User: How does an antibody grip a site that mixes acidic loops with exposed hydrophobic side chains, where burying a charge without a partner is costly? The target is a DUF2283 domain-containing protein from Streptomyces.

Target sequence: MPQYVVTYDTGESQRIDAARVDYGPEDCVFTFYGEDGKGVAWVSISETRSVVLASALNSARATQVIR

Starting antibody Fv: VH: QVQLVQSGAEVKKPGSSVKVSCKASGGSISRHAVSWVRQAPGQGLEWMGWIIHKFGIINYAQKFQGRVIITADESSNTAYMELNSLKSEDTAVYYCAKYQSSYSSPNYRPPGPMTVIWGQGTMVTVSS VL: DIVLTQTPLSLPVSLGDQASISCRSSQSVLKSNGNTYLHWYLQKPGQSPKLLIYKVSNRASGVPDRFSGSGSGTDFTLKISRVEAEDLGVYFCSQGTEDPPVTFGAGTKLELK

The predicted pose of the binder on its target:
Amino acid sequence: MPQYVVTYDTGESQRIDAARVDYGPEDCVFTFYGEDGKGVAWVSISETRSVVLASALNSARATQVIR
Amino acid sequence: QVQLVQSGAEVKKPGSSVKVSCKASGGSISRHAVSWVRQAPGQGLEWMGWIIHKFGIINYAQKFQGRVIITADESSNTAYMELNSLKSEDTAVYYCAKYQSSYSSPNYRPPGPMTVIWGQGTMVTVSS
Amino acid sequence: DIVLTQTPLSLPVSLGDQASISCRSSQSVLKSNGNTYLHWYLQKPGQSPKLLIYKVSNRASGVPDRFSGSGSGTDFTLKISRVEAEDLGVYFCSQGTEDPPVTFGAGTKLELK
Repeated sequence: MPQYVVTYDTGESQRIDAARVDYGPEDCVFTFYGEDGKGVAWVSISETRSVVLASALNSARATQVIR
Repeated sequence: QVQLVQSGAEVKKPGSSVKVSCKASGGSISRHAVSWVRQAPGQGLEWMGWIIHKFGIINYAQKFQGRVIITADESSNTAYMELNSLKSEDTAVYYCAKYQSSYSSPNYRPPGPMTVIWGQGTMVTVSS
Repeated sequence: DIVLTQTPLSLPVSLGDQASISCRSSQSVLKSNGNTYLHWYLQKPGQSPKLLIYKVSNRASGVPDRFSGSGSGTDFTLKISRVEAEDLGVYFCSQGTEDPPVTFGAGTKLELK
């Protein structure tokens, strides 16, 4: 299962194991989904600096662009 | 208490462009989706597009693709909508609307109540 | 685009009546995340729209409990159990699923007989 690194405005980070992440503009959250398709975590955009796949931190680009 | 204040009414000639501003107070516009919605006189609401400036996300309704430019300026806390090649059919009130949530991160519960703040609207009249 | 069809387009009422407004979508508005992004707005004359009901049945903050939303699939309903003068205006349904664009119904004007 992929792992995402969420970095907050405070500089603190959190790792979330999820199959995918989606951003709903009307919900104002990143929704992390498990392999069963159910939501496992909701992270407010108001306090979030970045959401990045952990594997992407080993490359020249650390920022995940959310479509 | 978040407020959105839009620029004043404009009268334009066909073929020209208009740029409407939407200034937020009491909250940042850069991380939240800001939509532009228009309403022709006596008609319904029509979504034009939105921006989430912090994440570089801009989506336009297909009808307006190529004619509309939505931008934001974080330092002035202002979003903009520019509509080019104006026609008489573009006569409408143009609204900005900002989505927000009362969520504090991190959260392991689904989001709470949805909130939408609307600007007061900007009348744009296109006439020869 | 997902088309939202509202009926009726005009709904004359007396104060105290129950009112019912329908919104039908051309395709499902159920998103893969399990949410149905079907909302109701009220626009009073000379004002901006105001959110009443979000995600089918949830009342927005400050909205009286005489307003209720229901529905599933492609058929959705807004009900007002006892119409008051402040309820008069135009009601719009909207949907905001993953497929752009966000779309609105044409509106239902709630007006006095």

Reply: It needs polar partners for the charges and nonpolar groups shaped to fit the rest. Every structure and binding outcome here comes from a model, not a measurement. Numbering is sequential along each chain. Residues marked HC (heavy chain) or LC (light chain) are the antibody's; all others are the target's.

User: If HC I to Y at position 52, Y to K at 103 and Y to E at 108 are the only changes, does binding stay the same?

Reply: No, it is predicted to decrease. HC Y52 adds I45 to its contacts with Y23 and P25, but HC K103 gives up V29 and W42, and HC E108 loses the hydrogen bond to Q14. Charges may suit that largely nonpolar face poorly, though no change is isolated.

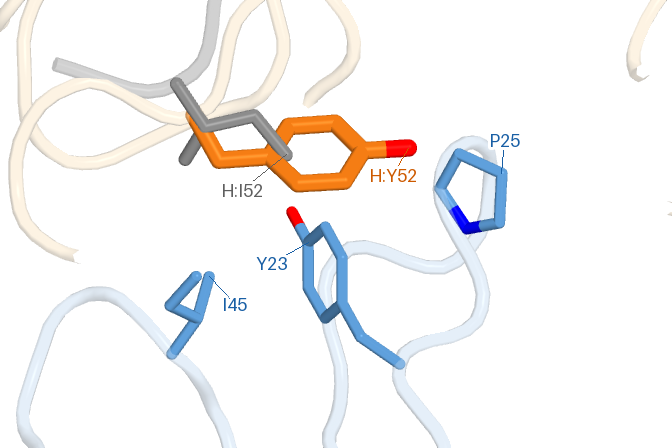
HC I to Y at position 52 near target Y23, P25 and I45, with the old side chain gray, the new orange and the target blue. Dashes in these pictures mark polar contacts in a single prediction; the text counts only contacts that most of the models share.

User: Is the interaction likely to be reinforced by HC I to L at position 52, Y to S at 103 and M to I at 114?

Reply: No, the model has it undermined. HC L52 trades Y23 and P25 for I45, the small HC S103 leaves V29 and W42, and HC I114 grazes E26 as methionine does. The lost packing may be responsible.

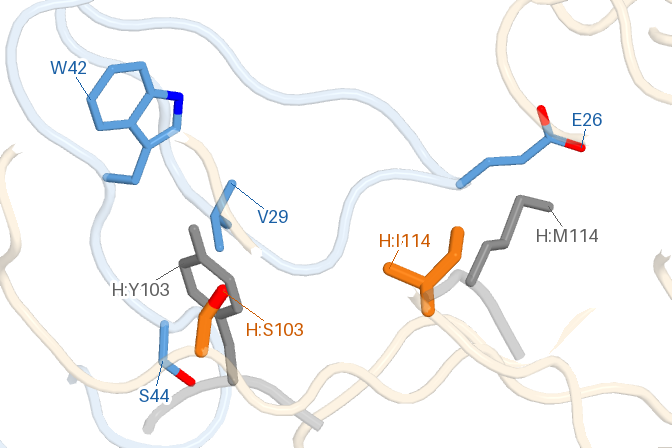
HC Y to S at position 103 and M to I at 114, with target E26, V29, W42 and S44.

User: Does HC M to F at position 114 disrupt association?

Reply: Yes, in the prediction it does. The ring, in CDR-H3, presses more closely on E26, while HC H32 replaces HC F55 against I45. A bulky aromatic may fit poorly beside this acid.

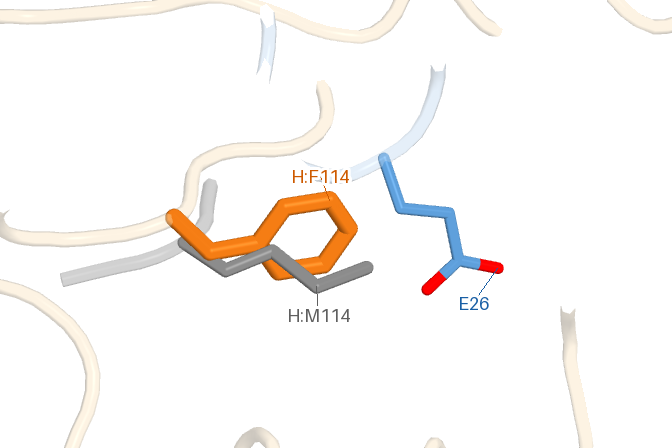
HC M to F at position 114, with target E26.

User: Is the variant with HC Y to L at position 99 a stronger binder?

Reply: No, it is predicted to be far weaker. HC Y99 rests against E26, and with leucine the model cannot place the antibody reliably. The ring or its hydroxyl probably matters.

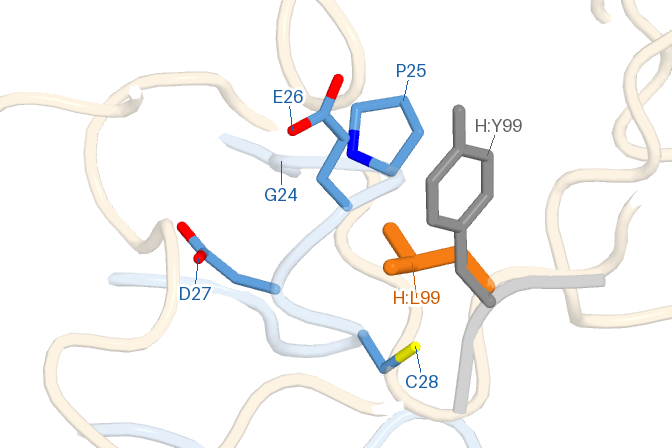
HC Y to L at position 99, laid onto the running best's pose, with target G24 through C28.

User: With HC R to G at position 31 alone, does binding stay the same?

Reply: No, predicted binding increases, and this becomes the running best. The CDR-H1 arginine's salt bridge to D9 and hydrogen bond to the S46 backbone disappear, while HC F55 gains R49. The contacts do not fully explain the gain; glycine may let neighboring loops settle.

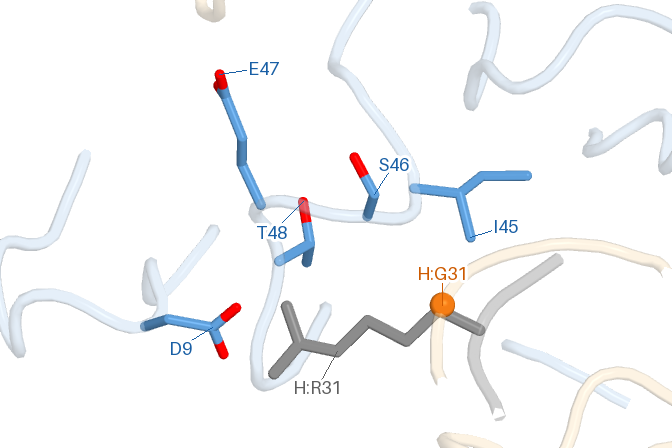
HC R to G at position 31, with target D9 and I45 through T48.

User: Is LC G to N at position 96 likely to reinforce the interaction?

Reply: No, it is expected to undermine it. Glycine in CDR-L3 only brushes E26, whereas asparagine sits against it, perhaps crowding the acid without supplying a hydrogen bond.

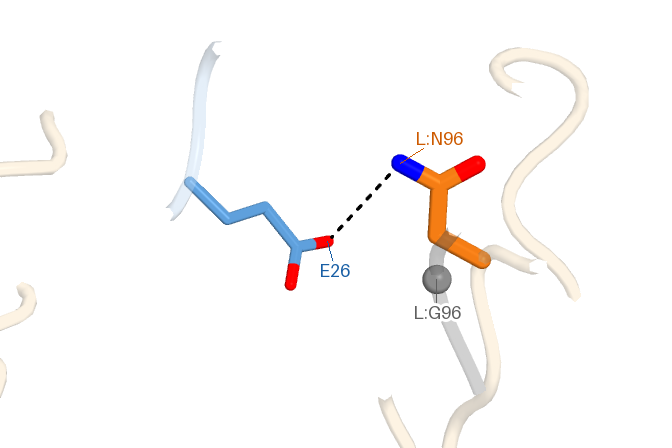
LC G to N at position 96, with target E26.

User: Do HC F to Y at position 55, HC S to D at 105 and LC E to I at 98 disrupt association?

Reply: Yes, severely in the model, which finds no dependable arrangement. In the running best, HC F55 lies against F30 and I45, HC S105 hydrogen-bonds with S44 and E47, and LC E98 sits near the like-charged D22. Aspartate could repel E47, but the effects cannot be separated.

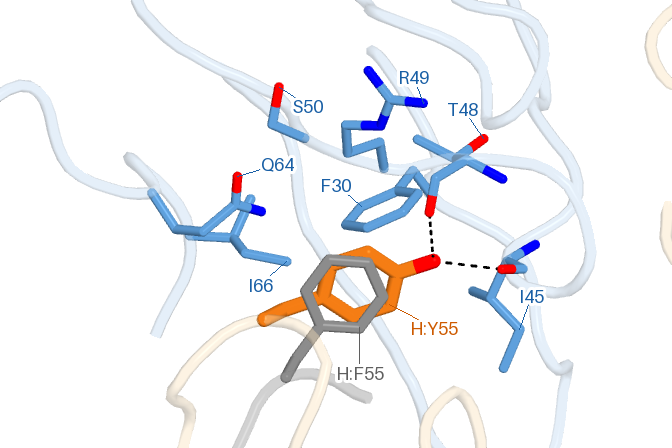
HC F to Y at position 55, with target F30, I45, T48, R49 and I66.

User: Is the variant with HC S to V at position 105 stronger?

Reply: No, it is predicted to be weaker. The hydrogen bonds to S44 and E47 go, along with packing on Y8 and V43. This CDR-H3 spot seems to need a small hydroxyl side chain.

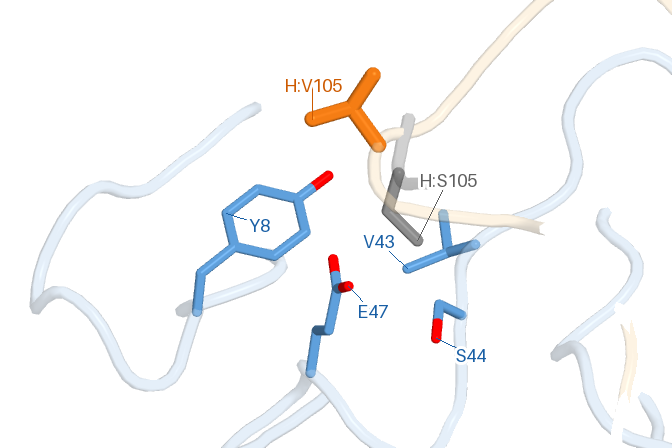
HC S to V at position 105, with target Y8, V43, S44 and E47.

User: If LC G to Y at position 96 is the only difference, is binding unchanged?

Reply: No, computed binding decreases. Tyrosine reaches P25, whereas glycine only skims E26. Since asparagine also loses, this position may have little room, or need glycine's backbone freedom.

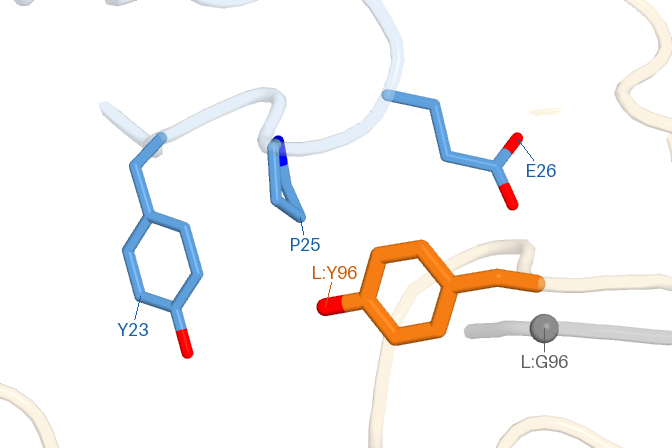
LC G to Y at position 96, with target Y23, P25 and E26.

User: Is the interaction reinforced by HC M to Y at position 114?

Reply: No, it is predicted to be greatly undermined. Methionine lies against E26 in the running best, but tyrosine hardly reaches it. HC F55 also loses T48 and R49, and HC I57 loses Y23, suggesting that the ring shifts the interface.

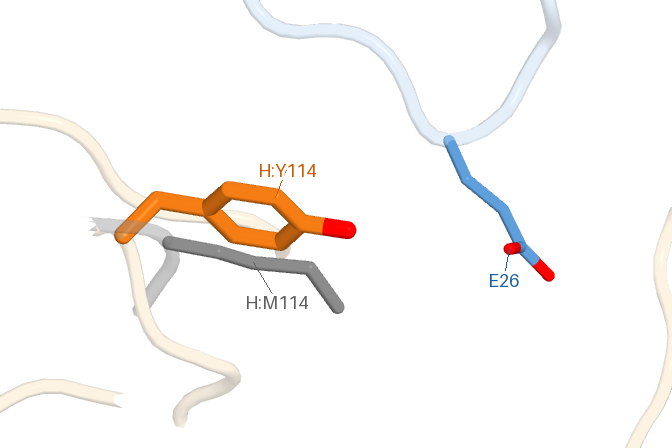
HC M to Y at position 114, with target E26.

User: Does HC F to Y at position 55, by itself, disrupt association?

Reply: Yes, the model has it disrupted. This CDR-H2 ring keeps F30 and gains Y23 and hydrogen bonds to the I45 and T48 backbone, but loses packing on I45, T48, R49, Q64 and I66. The new bonds apparently do not repay that loss.

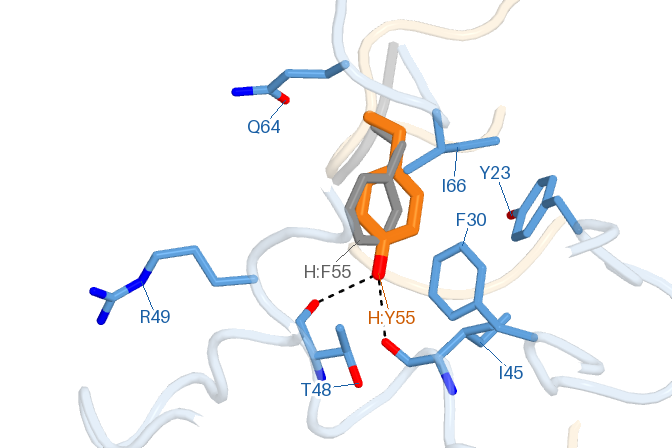
HC F to Y at position 55, with target Y23, F30, I45, T48 and R49.

User: Is the variant with HC N to D at position 107 stronger?

Reply: No, predicted binding is weaker. The backbone hydrogen bond to W42 survives, though HC F55 loses R49. The contacts explain little; added negative charge may be unwelcome on this acidic target.

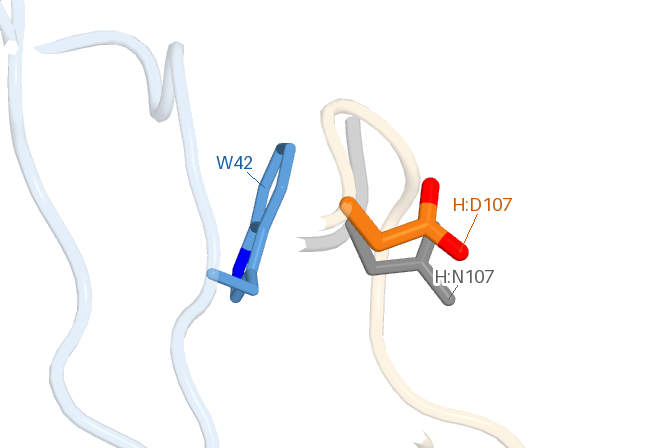
HC N to D at position 107, with target W42.

User: With just HC I to L at position 52, does binding stay the same?

Reply: No, it is expected to decrease. The side chain leaves P25 for I45. Both residues are equally large and nonpolar, so isoleucine's branching probably fits this CDR-H2 spot better.

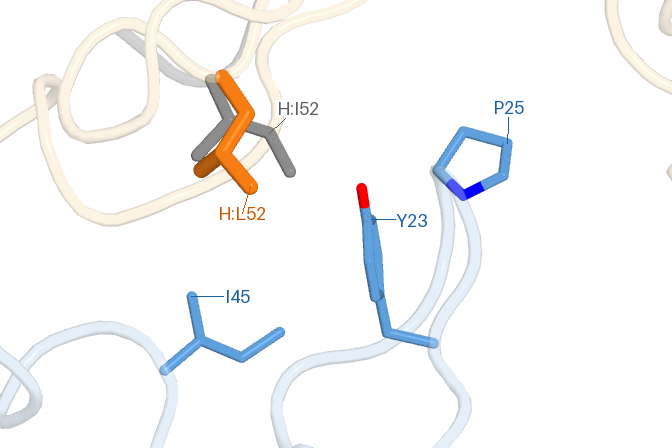
HC I to L at position 52, with target Y23, P25 and I45.

User: Is HC F to W at position 55 likely to reinforce the interaction?

Reply: No, it is predicted to undermine it badly, leaving no trustworthy model of the complex. Tryptophan may be too large for phenylalanine's place among F30, I45 and I66.

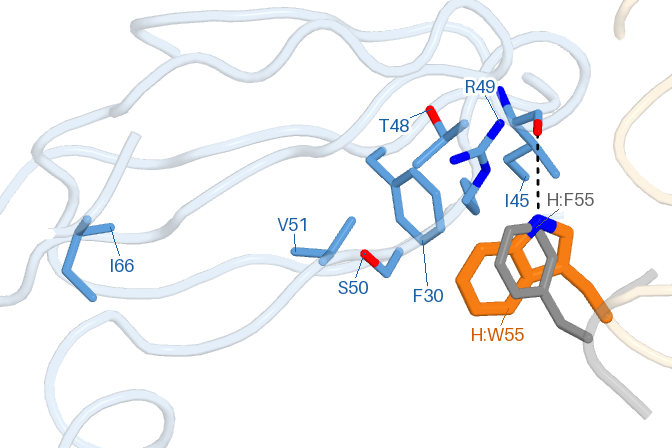
HC F to W at position 55, with target F30, I45, T48, R49 and I66.

User: Does HC Y to M at position 99 disrupt association?

Reply: Yes, according to the model. Methionine makes only glancing contact with E26 and C28, and HC M114 loses its hold on E26. As with leucine, a nonpolar chain seems a poor substitute for tyrosine.

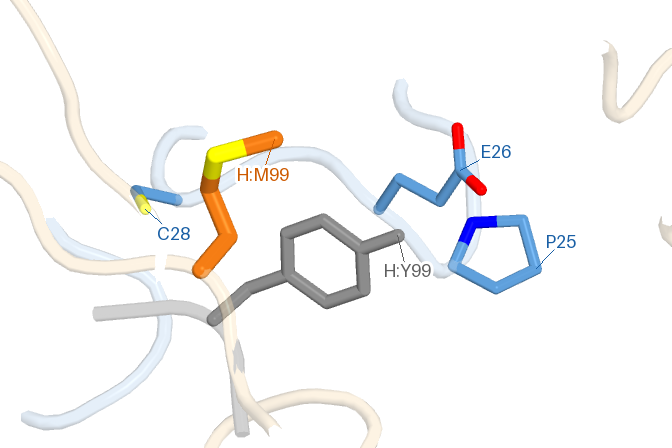
HC Y to M at position 99, with target P25, E26 and C28.

User: Is the variant with only HC M to I at position 114 stronger?

Reply: Yes, it is predicted to be stronger and becomes the running best, retaining HC G31. Isoleucine keeps the E26 contact, HC I52 gains I45, and LC E98 no longer lies near D22. A compact side chain may seat better here than methionine or a ring.

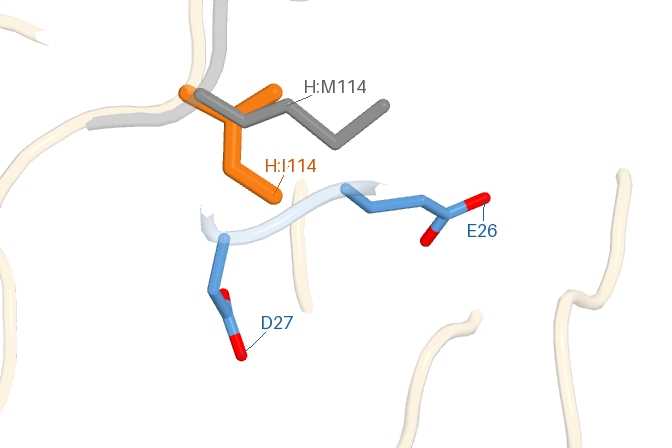
HC M to I at position 114, with target E26 and D27.

User: With HC Y to M at position 103, HC P to N at 110 and LC D to W at 99, does binding stay the same?

Reply: No, predicted binding increases, and all three join the running best. HC M103 keeps V29 and W42 and adds V43 and S44, while HC N110 loosens proline's contact with W42. LC W99 meets Y23 and P25, where aspartate makes no lasting contact. Wider nonpolar packing plausibly helps, but no single change can take the credit.

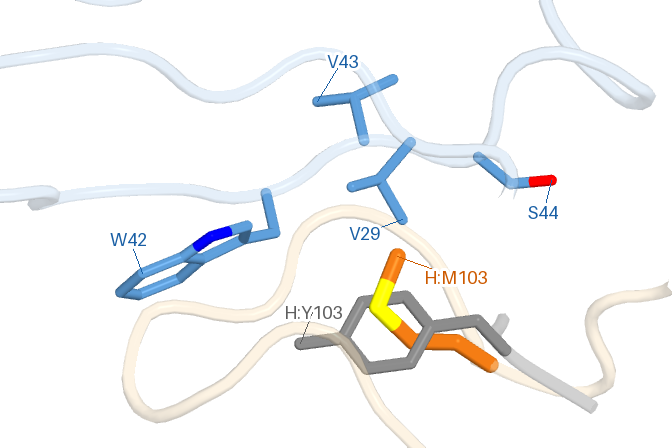
HC Y to M at position 103, with target V29, W42, V43 and S44.

User: Is the interaction reinforced by HC F to G at position 55?

Reply: No, it is predicted to be sharply undermined, so the running best stands. Removing the ring forfeits its contacts with F30, I45, T48, R49 and Q64, probably leaving that patch unfilled.

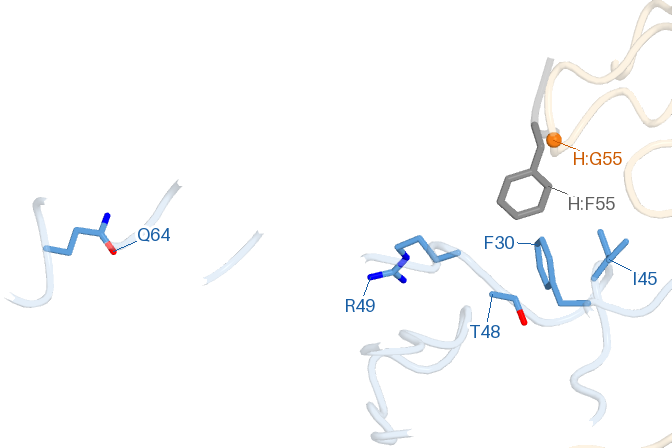
HC F to G at position 55, with target F30, I45, T48, R49 and Q64.

User: Which design is best overall?

Reply: The one carrying HC G31, M103, N110 and I114 with LC W99. It is predicted to bind far better than the start, with a confidently modelled interface.

Final sequence: VH: QVQLVQSGAEVKKPGSSVKVSCKASGGSISGHAVSWVRQAPGQGLEWMGWIIHKFGIINYAQKFQGRVIITADESSNTAYMELNSLKSEDTAVYYCAKYQSSMSSPNYRNPGPITVIWGQGTMVTVSS VL: DIVLTQTPLSLPVSLGDQASISCRSSQSVLKSNGNTYLHWYLQKPGQSPKLLIYKVSNRASGVPDRFSGSGSGTDFTLKISRVEAEDLGVYFCSQGTEWPPVTFGAGTKLELK

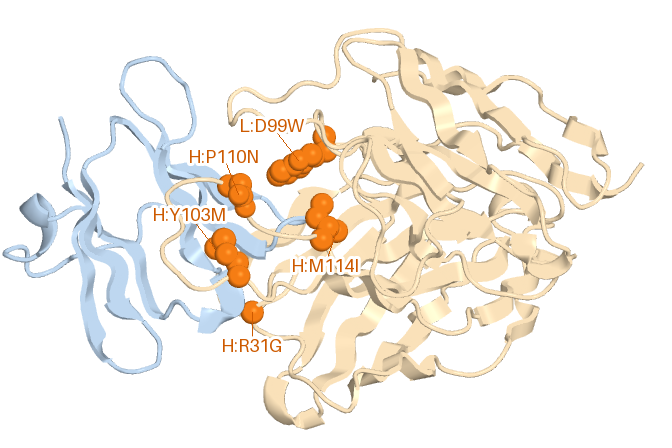
The final complex, target pale blue and antibody pale orange, with changed side chains as orange spheres.

User: What does this target want from a binder?

Reply: The predictions favor closely fitted nonpolar side chains: HC F55 against F30 and I45, and HC I52 against Y23 and P25. HC M103 over V29 and W42, and LC W99 on Y23 and P25, also appear suitable, though they are supported only jointly with HC N110.

At the acidic loop, the favored design has HC Y99 and LC H39 hydrogen-bonding to E26, LC Y37 and LC K55 pairing with D27, and compact HC I114 alongside. Elsewhere, small polar HC S105 bonds with S44 and E47, HC K54 pairs with D9, and glycine is preferred at HC 31 and LC 96.

The predictions argue against rings at HC 114, resizing HC F55, aliphatic replacements for HC Y99 or HC S105, and an acid at HC 107. Added contacts alone do not ensure better predicted binding.